The target was YbeY, an endoribonuclease from Bacillota: MCMSVYIEWLYGDQTSDLNPIIEKAIKSSLAYEGVHEPVELSVTIMSSDEIQEINLDQRGINKPTDVLSFPMVNILIGEQFNQALQHEPKNPETDEVYIGDIVISWDKVIEQSNLYGHSRERELSFLVVHSMLHLMGYDHETEEEETMMIQKQKEILKDMGMER

The starting binder was a nanobody: QVQLQESGGGLVQPGGSLRLSCAASGFTLGNRNMRWYRQAPGEEREFVAFILRSIGYTNYADSVKGRFTISRDNGKNTLYLQMNSLKPEDTAVYFCVAMLSDGSESWGQGTQVTVSS

Computed backbone of the complex, before any changes:
């Protein structure tokens, strides 16, 4: 299994090495969805002010958020993510499909971990898993979609040993 | 393998402008988040600018915000740093940096910028 994750900390606490947690969340999400094609993606951790700038520029919403996902795989109507990967361009150097970017507010990780009584590792893992499902084409615009995403998130976190 | 080569440095008067280039080989620059760093004599390397791969979001050190602009030309596999309103405090060796997939960094050899009257 070939996977390249480019993790960039523009802001946040660098004294604890949290990159393995991010990588584990990504690997677990891919494994849960049965993705075996080589993929690449980035995860960028930033402040709430920085993610607010992106949210305004990209979505027209001038508010901070905990995470934004930028899917790059073109999933056709009626197509599953694994099928879509087959027709995407590959990195000629690595054969990886670029699946998108995840940006995370570190301030929100801290705020939400404190609010919910979770570790920072658990909260970070949740946001990464949530974003990975978005990169793989899931959404929560309907109640049915939302229920399905919540169930997948719980199962992936359980596979990681990060249940509630 | 992965190589980065900076150019475009030189001597410039305060208030002047320079455009630095960073030519990449051995990888596709547009497939990476990219950074500029600088190092003044006797100082530690300091962050200057960042560009996010997918949407082109840019972030800058406070000391250069509003004066410097990071950009890229994927057709030329080249990263740029446009430096305007230069100050003596901007005197440094400037480096472009790429993060590799194993978490290590690839650095160019640097280009000297000197701002002096």
């Amino acid at each position: 299994m070939c996977m390249s994750v480019y993790i960039e900390w523009l802001y946040g606490d660098q004294t604890s090495d949290l990159n393995p947690i991010i990588e584990k969340a990504i690997k677990s999400s891919l494994a849960y969805e049965g993705v075996h094609e080589p993929v690449e993606l980035s995860v960028t951790i930033m402040s709430s002010d920085e993610i607010q700038e992106i949210n305004l520029d990209q979505r027209g919403i001038n508010k901070p958020t905990d995470v934004l996902s930028f899917p790059m795989v073109n999933i056709l109507i009626g197509e599953q993510f694994n099928q879509a990967l087959q027709h995407e361009p590959k990195n000629p150097e690595t054969d990886e499909v670029y699946i998108g970017d995840i940006v995370i507010s570190w301030d929100k990780v801290i705020e939400q971990s404190n609010l919910y009584g979770h570790s920072r590792e658990r909260e970070l893992s949740f946001l990464v898993v949530h974003s990975m499902l978005h990169l793989m084409g899931y959404d929560h615009e309907t109640e049915e979609e939302e229920t399905m995403m919540i169930q997948k998130q719980k199962e992936i976190l359980k596979d990681m040993g990060m249940e509630r | 393998q992965v190589q980065l080569q900076e150019s475009g440095g030189g001597l410039v008067q305060p208030g002047g402008s320079l455009r630095l280039s960073c030519a990449a080989s051995g990888f596709t620059l547009g497939n990476r988040n990219m950074r500029w760093y600088r190092q003044a004599p006797g100082e530690e390397r300091e962050f200057v600018a960042f560009i996010l791969r997918s949407i082109g979001y840019t972030n800058y050190a406070d000391s250069v915000k509003g004066r410097f602009t990071i950009s890229r030309d994927n057709g030329k596999n080249t990263l740029y740093l446009q430096m305007n309103s230069l100050k003596p405090e901007d005197t440094a060796v400037y480096f472009c940096v790429a993060m590799l997939s194993d978490g290590s960094e690839s650095w160019g050899q640097g280009t000297q910028v000197t701002v002096s009257s």

The site lay across the target's strands, which offered Y6, E8, S42, T44, F70, Y98 and D101, and reached a helical edge carrying E50, E53, I54 and Q58. The nanobody's CDR2 loop ran from the strands to that edge, while CDR1 and CDR3 approached the target's Y6 and E8. Numbering is sequential along each chain and follows no antibody scheme.

Nothing was tested at the bench: the structures and all effects on binding were model predictions. Each trial placed mutations in the binder and was compared with the template, the best design up to that point.

## Trial 1: Three positions in CDR2

Together, F50Y, S54Q and I55L were predicted to weaken binding sharply. In the template, the binder's F50 had rested on the target's E8, L10 and T44, its S54 had hydrogen-bonded to the target's D101, and its I55 had leaned on the target's I54, Q58 and F70. The mutant could not be placed reliably, so the cause stayed unknown.

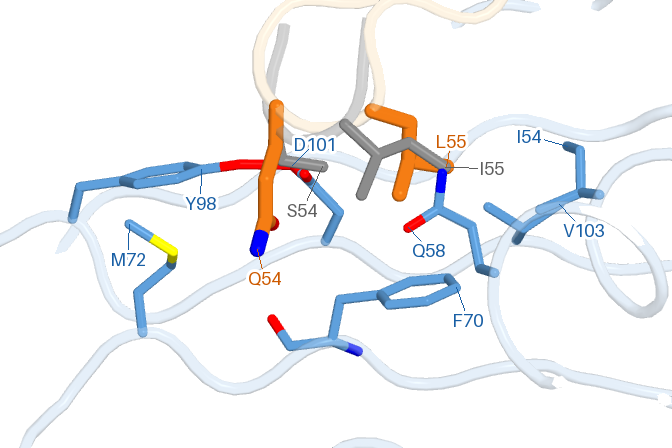
S54Q and I55L near the target's Q58, F70 and D101, with old side chains gray, new ones orange and target residues blue. The close-ups each come from a single predicted structure, whose polar contacts are dashed; some don't hold up in repeat predictions, and the text doesn't count them.

## Trial 2: Position 57 in CDR2

Y57W was predicted to strengthen binding. Tyrosine had hydrogen-bonded to the target's E53 and touched its I54. Tryptophan did both and also covered the target's L10, M46 and E50, probably because the larger ring could bury more nonpolar surface while still donating a hydrogen bond. Elsewhere, the binder's N33 gained a hydrogen bond to the target's S42. This design became the template.

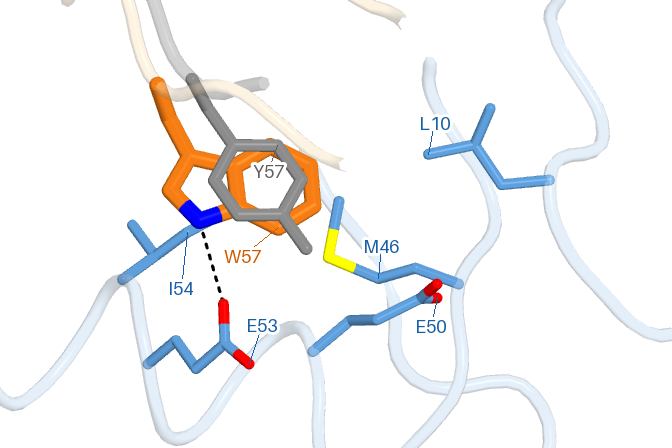
Y57W with the target's L10, M46, E50, E53 and I54.

## Trial 3: One mutation in each CDR

The combination of N31R, R53F and S101G was also predicted to strengthen binding. Asparagine 31 had hardly reached the target, but arginine formed a salt bridge with the target's E40, hydrogen-bonded to the backbone of E96 and lay along N91 and Y98.

The binder's position 53 gave up its own salt bridge to E40, and its new ring sat against the target's M72 and Y98. Glycine largely withdrew from the target's S4 and Y6, which serine had touched. No mutation could be credited alone, and all three entered the template.

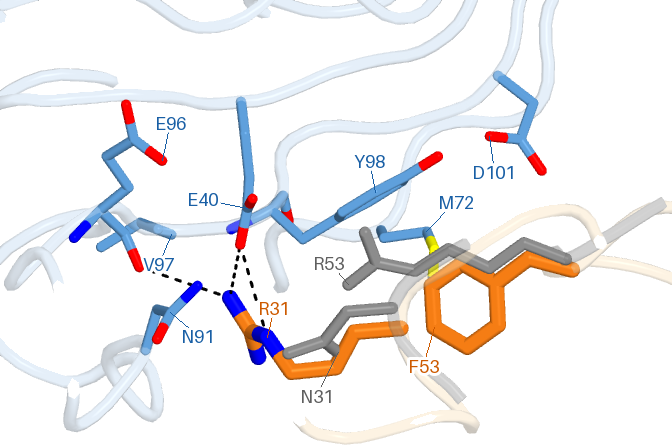
N31R and R53F with the target's E40, M72, N91, E96 and Y98.

## Trial 4: A stretch of CDR1

With R31D, R32K and N33Y, binding was predicted to weaken. Aspartate put a negative charge beside the target's E40, replacing a salt bridge with likely repulsion. Lysine lost the hydrogen bond and close contact that the binder's R32 had with the target's Y6. Tyrosine touched the target's Y6 and S42 but lacked asparagine's hydrogen bonds to S42 and T44. Any of these could have contributed.

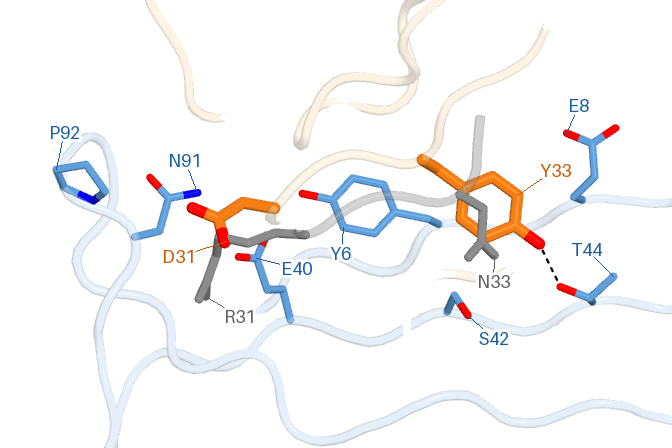
R31D and N33Y with the target's Y6, E40, S42 and T44.

## Trial 5: Positions 53, 100 and 101

F53R in CDR2, joined by L100E and G101P in CDR3, was predicted to weaken binding greatly. Arginine left the target's M72 but formed salt bridges with E40 and D101. Glutamate, like leucine, only grazed the target's Y6, while proline settled against S4 and Y6. The new contacts looked attractive, but the binder's N33, F50 and L52 lost contacts with the target's S42, T44 and D101, respectively, which may have outweighed them.

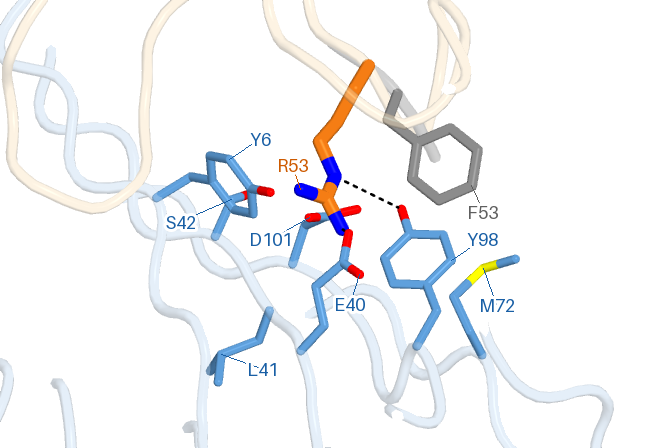
F53R with the target's E40, S42, M72, Y98 and D101.

## Trial 6: Positions 33, 55 and 101

N33S, I55R and G101Y were predicted to weaken binding severely. They shortened the CDR1 side chain that had hydrogen-bonded to the target's S42 and T44, put a charge where CDR2 had met the target's Q58 and F70, and added a ring to CDR3. No dependable complex emerged to show which mattered.

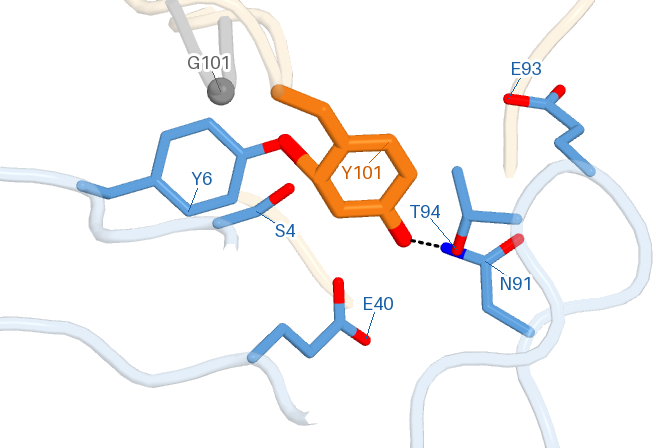
G101Y near the target's S4 and Y6.

## Trial 7: Positions 32, 55 and 99

For R32W, I55M and M99G, the prediction was again a large weakening of binding. Tryptophan replaced the arginine on the target's Y6, flexible methionine replaced a branched side chain by the target's F70, and glycine removed the CDR3 side chain covering the target's Y6 and E8. The mutant's position was too uncertain to read new contacts.

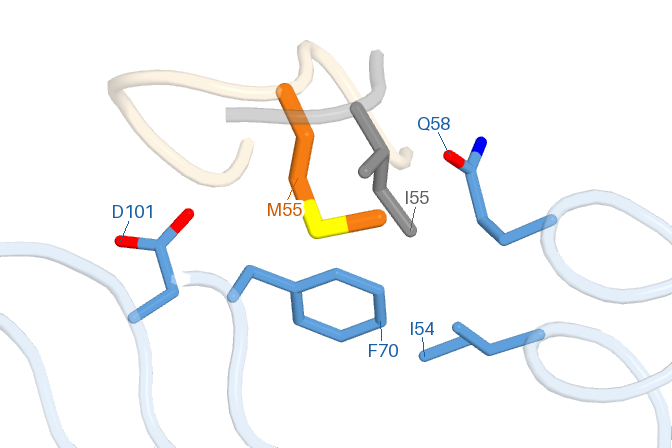
I55M near the target's I54, Q58 and F70.

## Trial 8: Position 32 in CDR1

R32M alone was predicted to weaken binding substantially. Arginine had both lain against the target's Y6 and hydrogen-bonded to it, whereas methionine scarcely reached it. The binder's L52 also lost touch with the target's V103. A long side chain was evidently not enough, which suggested that arginine's flat, hydrogen-bonding tip suited this tyrosine.

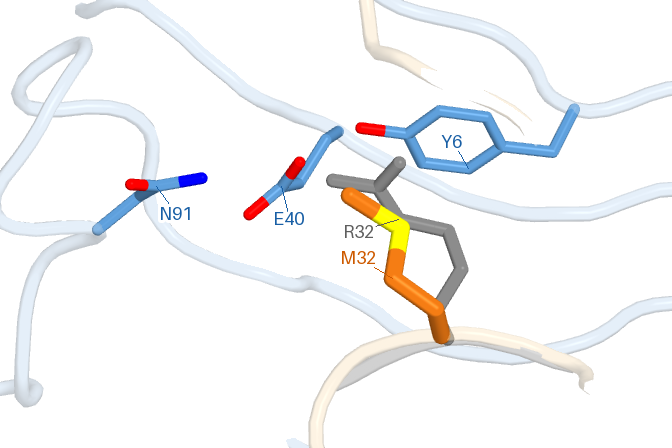
R32M with the target's Y6, E40 and N91.

## Trial 9: Position 53 in CDR2

On its own, F53R was predicted to weaken binding. Phenylalanine had touched the target's M72 and Y98, while arginine kept only Y98 and formed no salt bridge. In this version of the loop, it seemed to give up a nonpolar contact without finding a partner for its charge.

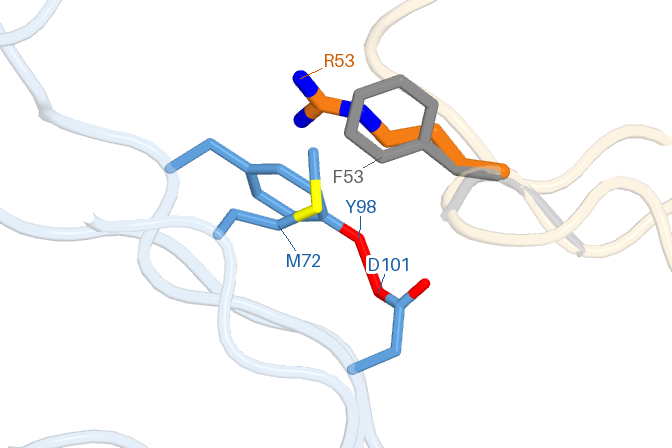
F53R with the target's M72, Y98 and D101.

## Trial 10: Position 54 in CDR2

S54P was predicted to weaken binding by a wide margin. Serine had hydrogen-bonded to the target's D101 through both backbone and side chain. Proline, with neither a backbone NH nor a hydroxyl, simply rested against the target's M72 and D101, probably leaving that acid short of partners. The binder's L52 also shifted from the target's D101 and V103 to T44.

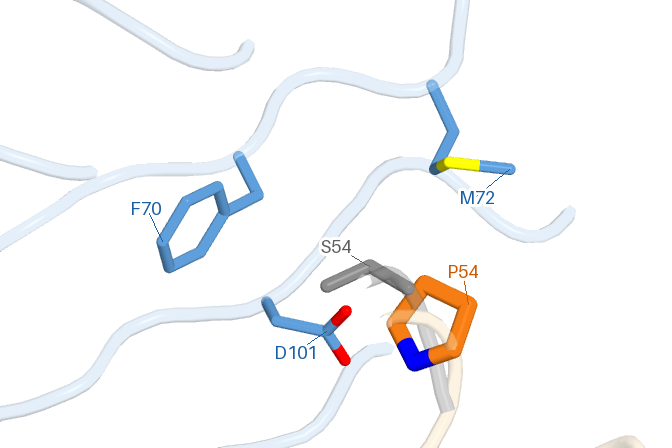
S54P with the target's F70, M72 and D101.

## Trial 11: Positions 50, 52 and 101

Binding was predicted to weaken greatly with F50I, L52N and G101P. Isoleucine kept the target's L10 but lost E8 and T44, which the phenylalanine ring had spanned. Asparagine hydrogen-bonded to the target's D101 but abandoned V103, and the binder's S54 lost its backbone bond to D101. Proline remained at the fringe. Thinner nonpolar cover over the target's strands was one plausible cause.

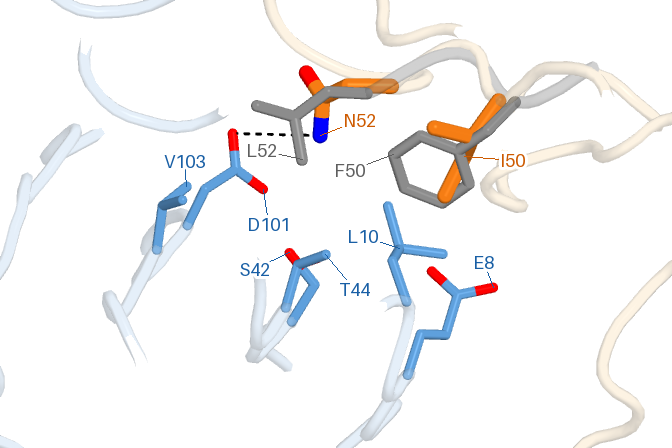
F50I and L52N with the target's E8, L10, T44, D101 and V103.

## Trial 12: Position 99 in CDR3

M99V was predicted to leave binding about the same. Valine touched the target's Y6 and E8 just as methionine had, so a smaller nonpolar side chain appeared sufficient. The template kept methionine.

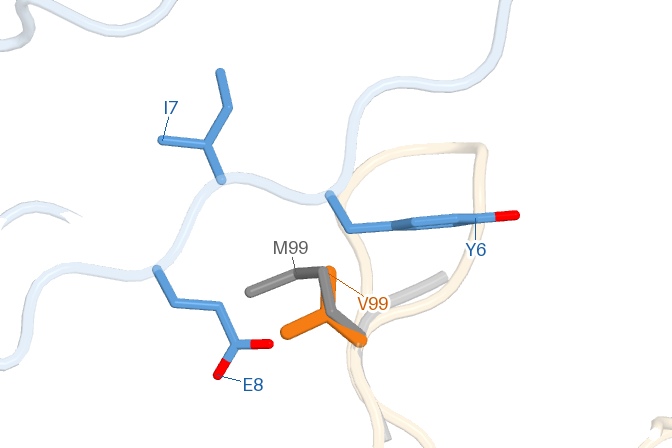
M99V with the target's Y6, I7 and E8.

## Trial 13: A stretch of CDR2

Together, F53R, S54P and I55T were predicted to strengthen binding. Arginine retained phenylalanine's contacts with the target's M72 and Y98 and added a salt bridge to D101. Proline gave up serine's hydrogen bonds and sat against the target's F70 and D101, while threonine preserved isoleucine's contacts with Q58 and F70. The backbone of the binder's Q1 also gained a hydrogen bond to the target's E93.

F53R and S54P had each been unfavorable alone. Here arginine may have supplied the partner that proline denied the target's D101, while proline shaped the loop to present it. Threonine's share was not isolated. All three passed into the template.

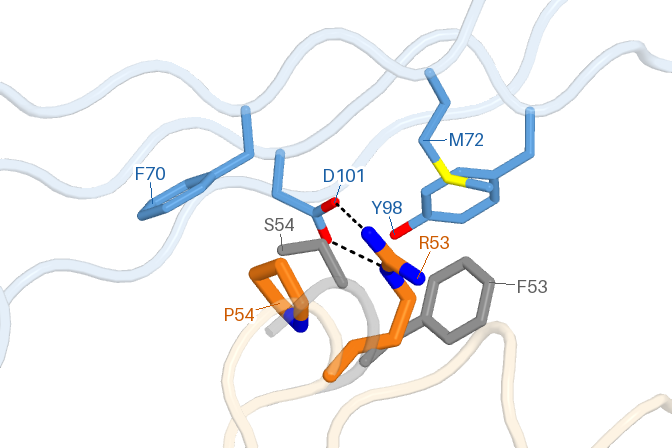
F53R and S54P with the target's F70, M72, Y98 and D101.

## Trial 14: Positions 32, 33 and 100

R32Y, N33K and L100W were predicted to weaken binding markedly. The first two replaced CDR1 side chains that had hydrogen-bonded to the target's Y6 and T44, and the third added bulk where CDR3 had only brushed Y6. No trustworthy arrangement was found, so their effects could not be separated.

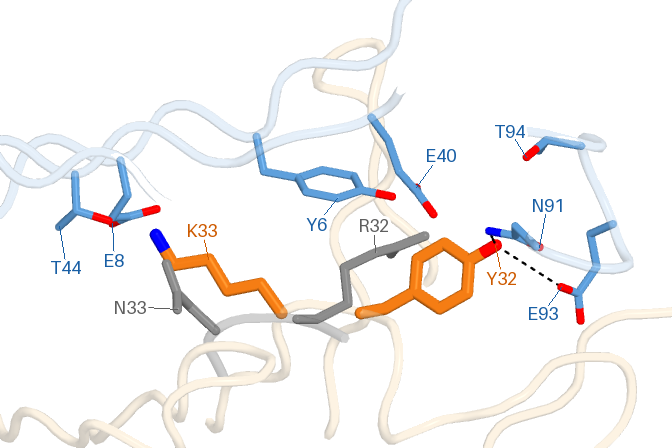
R32Y and N33K near the target's Y6, E8 and T44.

## Trial 15: Positions 26, 32 and 53

A large weakening of binding was predicted for G26L, R32K and R53P. Glycine 26 in CDR1 had only skimmed the target's E93, but the two arginines had engaged the target's Y6 and D101, and proline could form no salt bridge. Their loss was a reasonable suspect, although the mutant could not be positioned with confidence.

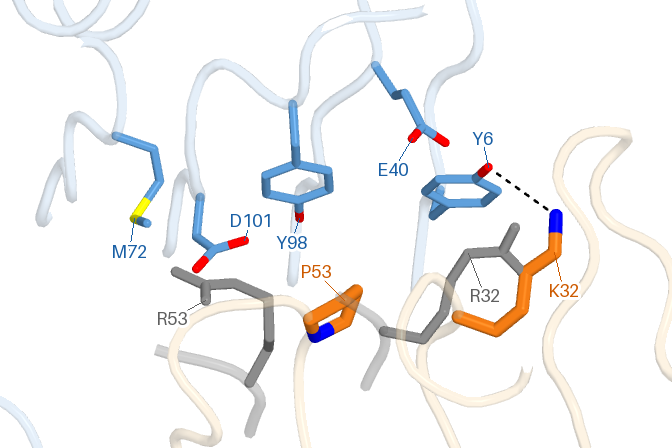
R53P and R32K near the target's Y6, M72, Y98 and D101.

## Trial 16: Positions 31, 53 and 100

R31T, R53Y and L100N were predicted to weaken binding heavily. Both arginines had touched the target's Y98, whereas leucine had been peripheral. With proline at the binder's position 54, tyrosine could have left the target's D101 without a good partner, but the modelled complex was too doubtful to confirm this.

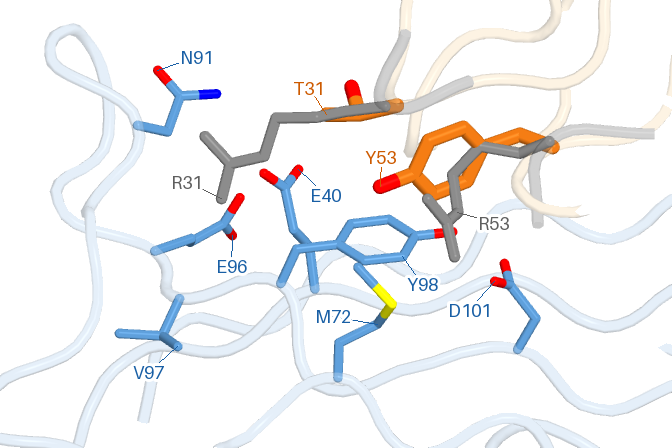
R53Y and R31T near the target's E40, M72, Y98 and D101.

## Trial 17: Positions 33, 52 and 101

With N33S, L52T and G101F, binding was predicted to weaken sharply. The first two shortened side chains that had met the target's T44, with leucine also reaching V103. The third put a ring near the target's S4, V5 and Y6. The resulting geometry was unreliable and offered no explanation.

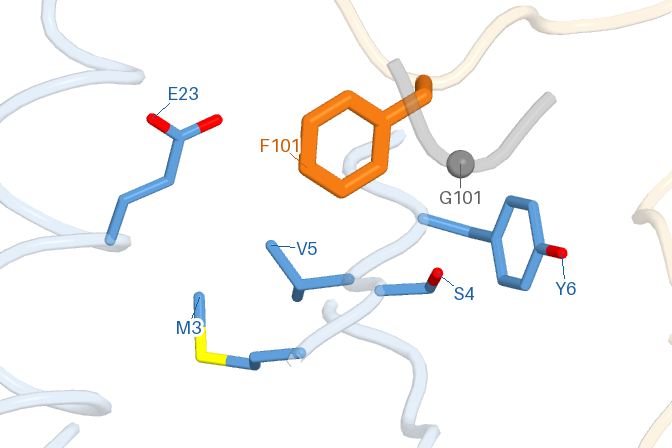
G101F near the target's S4, V5 and Y6.

## Trial 18: Positions 32, 100 and 101

R32H, L100R and G101S were predicted to weaken binding. Histidine stayed against the target's Y6 but lost arginine's hydrogen bond. The new arginine in CDR3 made as little contact as leucine had, and serine moved up against the target's S4 and Y6. The missing hydrogen bond was a likely contributor, in keeping with R32M.

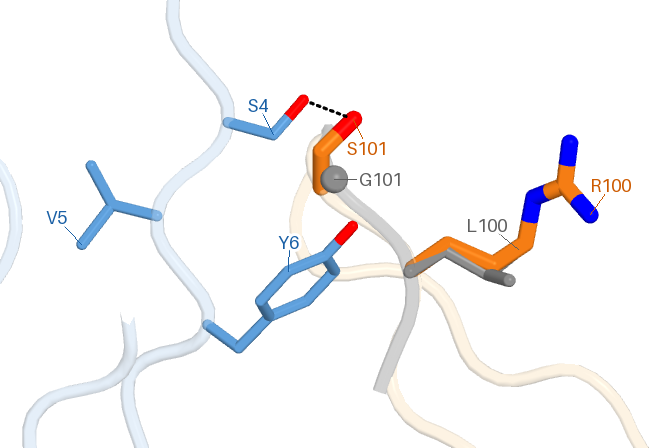
G101S and L100R with the target's S4, V5 and Y6.

## The final design

The best design overall came from trial 13: QVQLQESGGGLVQPGGSLRLSCAASGFTLGRRNMRWYRQAPGEEREFVAFILRPTGWTNYADSVKGRFTISRDNGKNTLYLQMNSLKPEDTAVYFCVAMLGDGSESWGQGTQVTVSS

It carried N31R, S54P, I55T, Y57W and S101G, with position 53 back at its original arginine. It was predicted to bind far more strongly than the starting nanobody, through a confidently modelled interface.

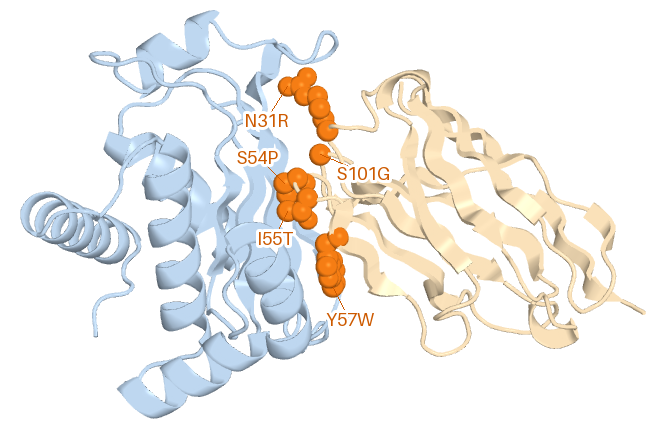
The whole final complex, with the target pale blue, the binder pale orange and side chains that differ from the start as orange spheres.

At the helical edge, the predictions favored a large aromatic hydrogen-bond donor: the binder's W57, covering the target's L10, M46 and I54 while bonding to E53. Over the strands, the favored designs kept the binder's nonpolar F50 and L52 on the target's T44, polar N33 bonded to that same residue, and R32 on the target's Y6. The binder's R35 and N59 paired with the target's E8 and E50, but were never varied.

The target's D101 appeared to need a polar partner, either the binder's S54 or its R53 in the company of P54 and T55. Binder position 31 did well with arginine near the target's Y98, and position 99 accepted methionine or valine.

The predictions argued against replacing the binder's R32 or introducing P54 alone. Less certainly, because the mutations came in groups, they also disfavored an acid beside the target's E40, smaller side chains at binder positions 50 and 52, and rings at binder position 101.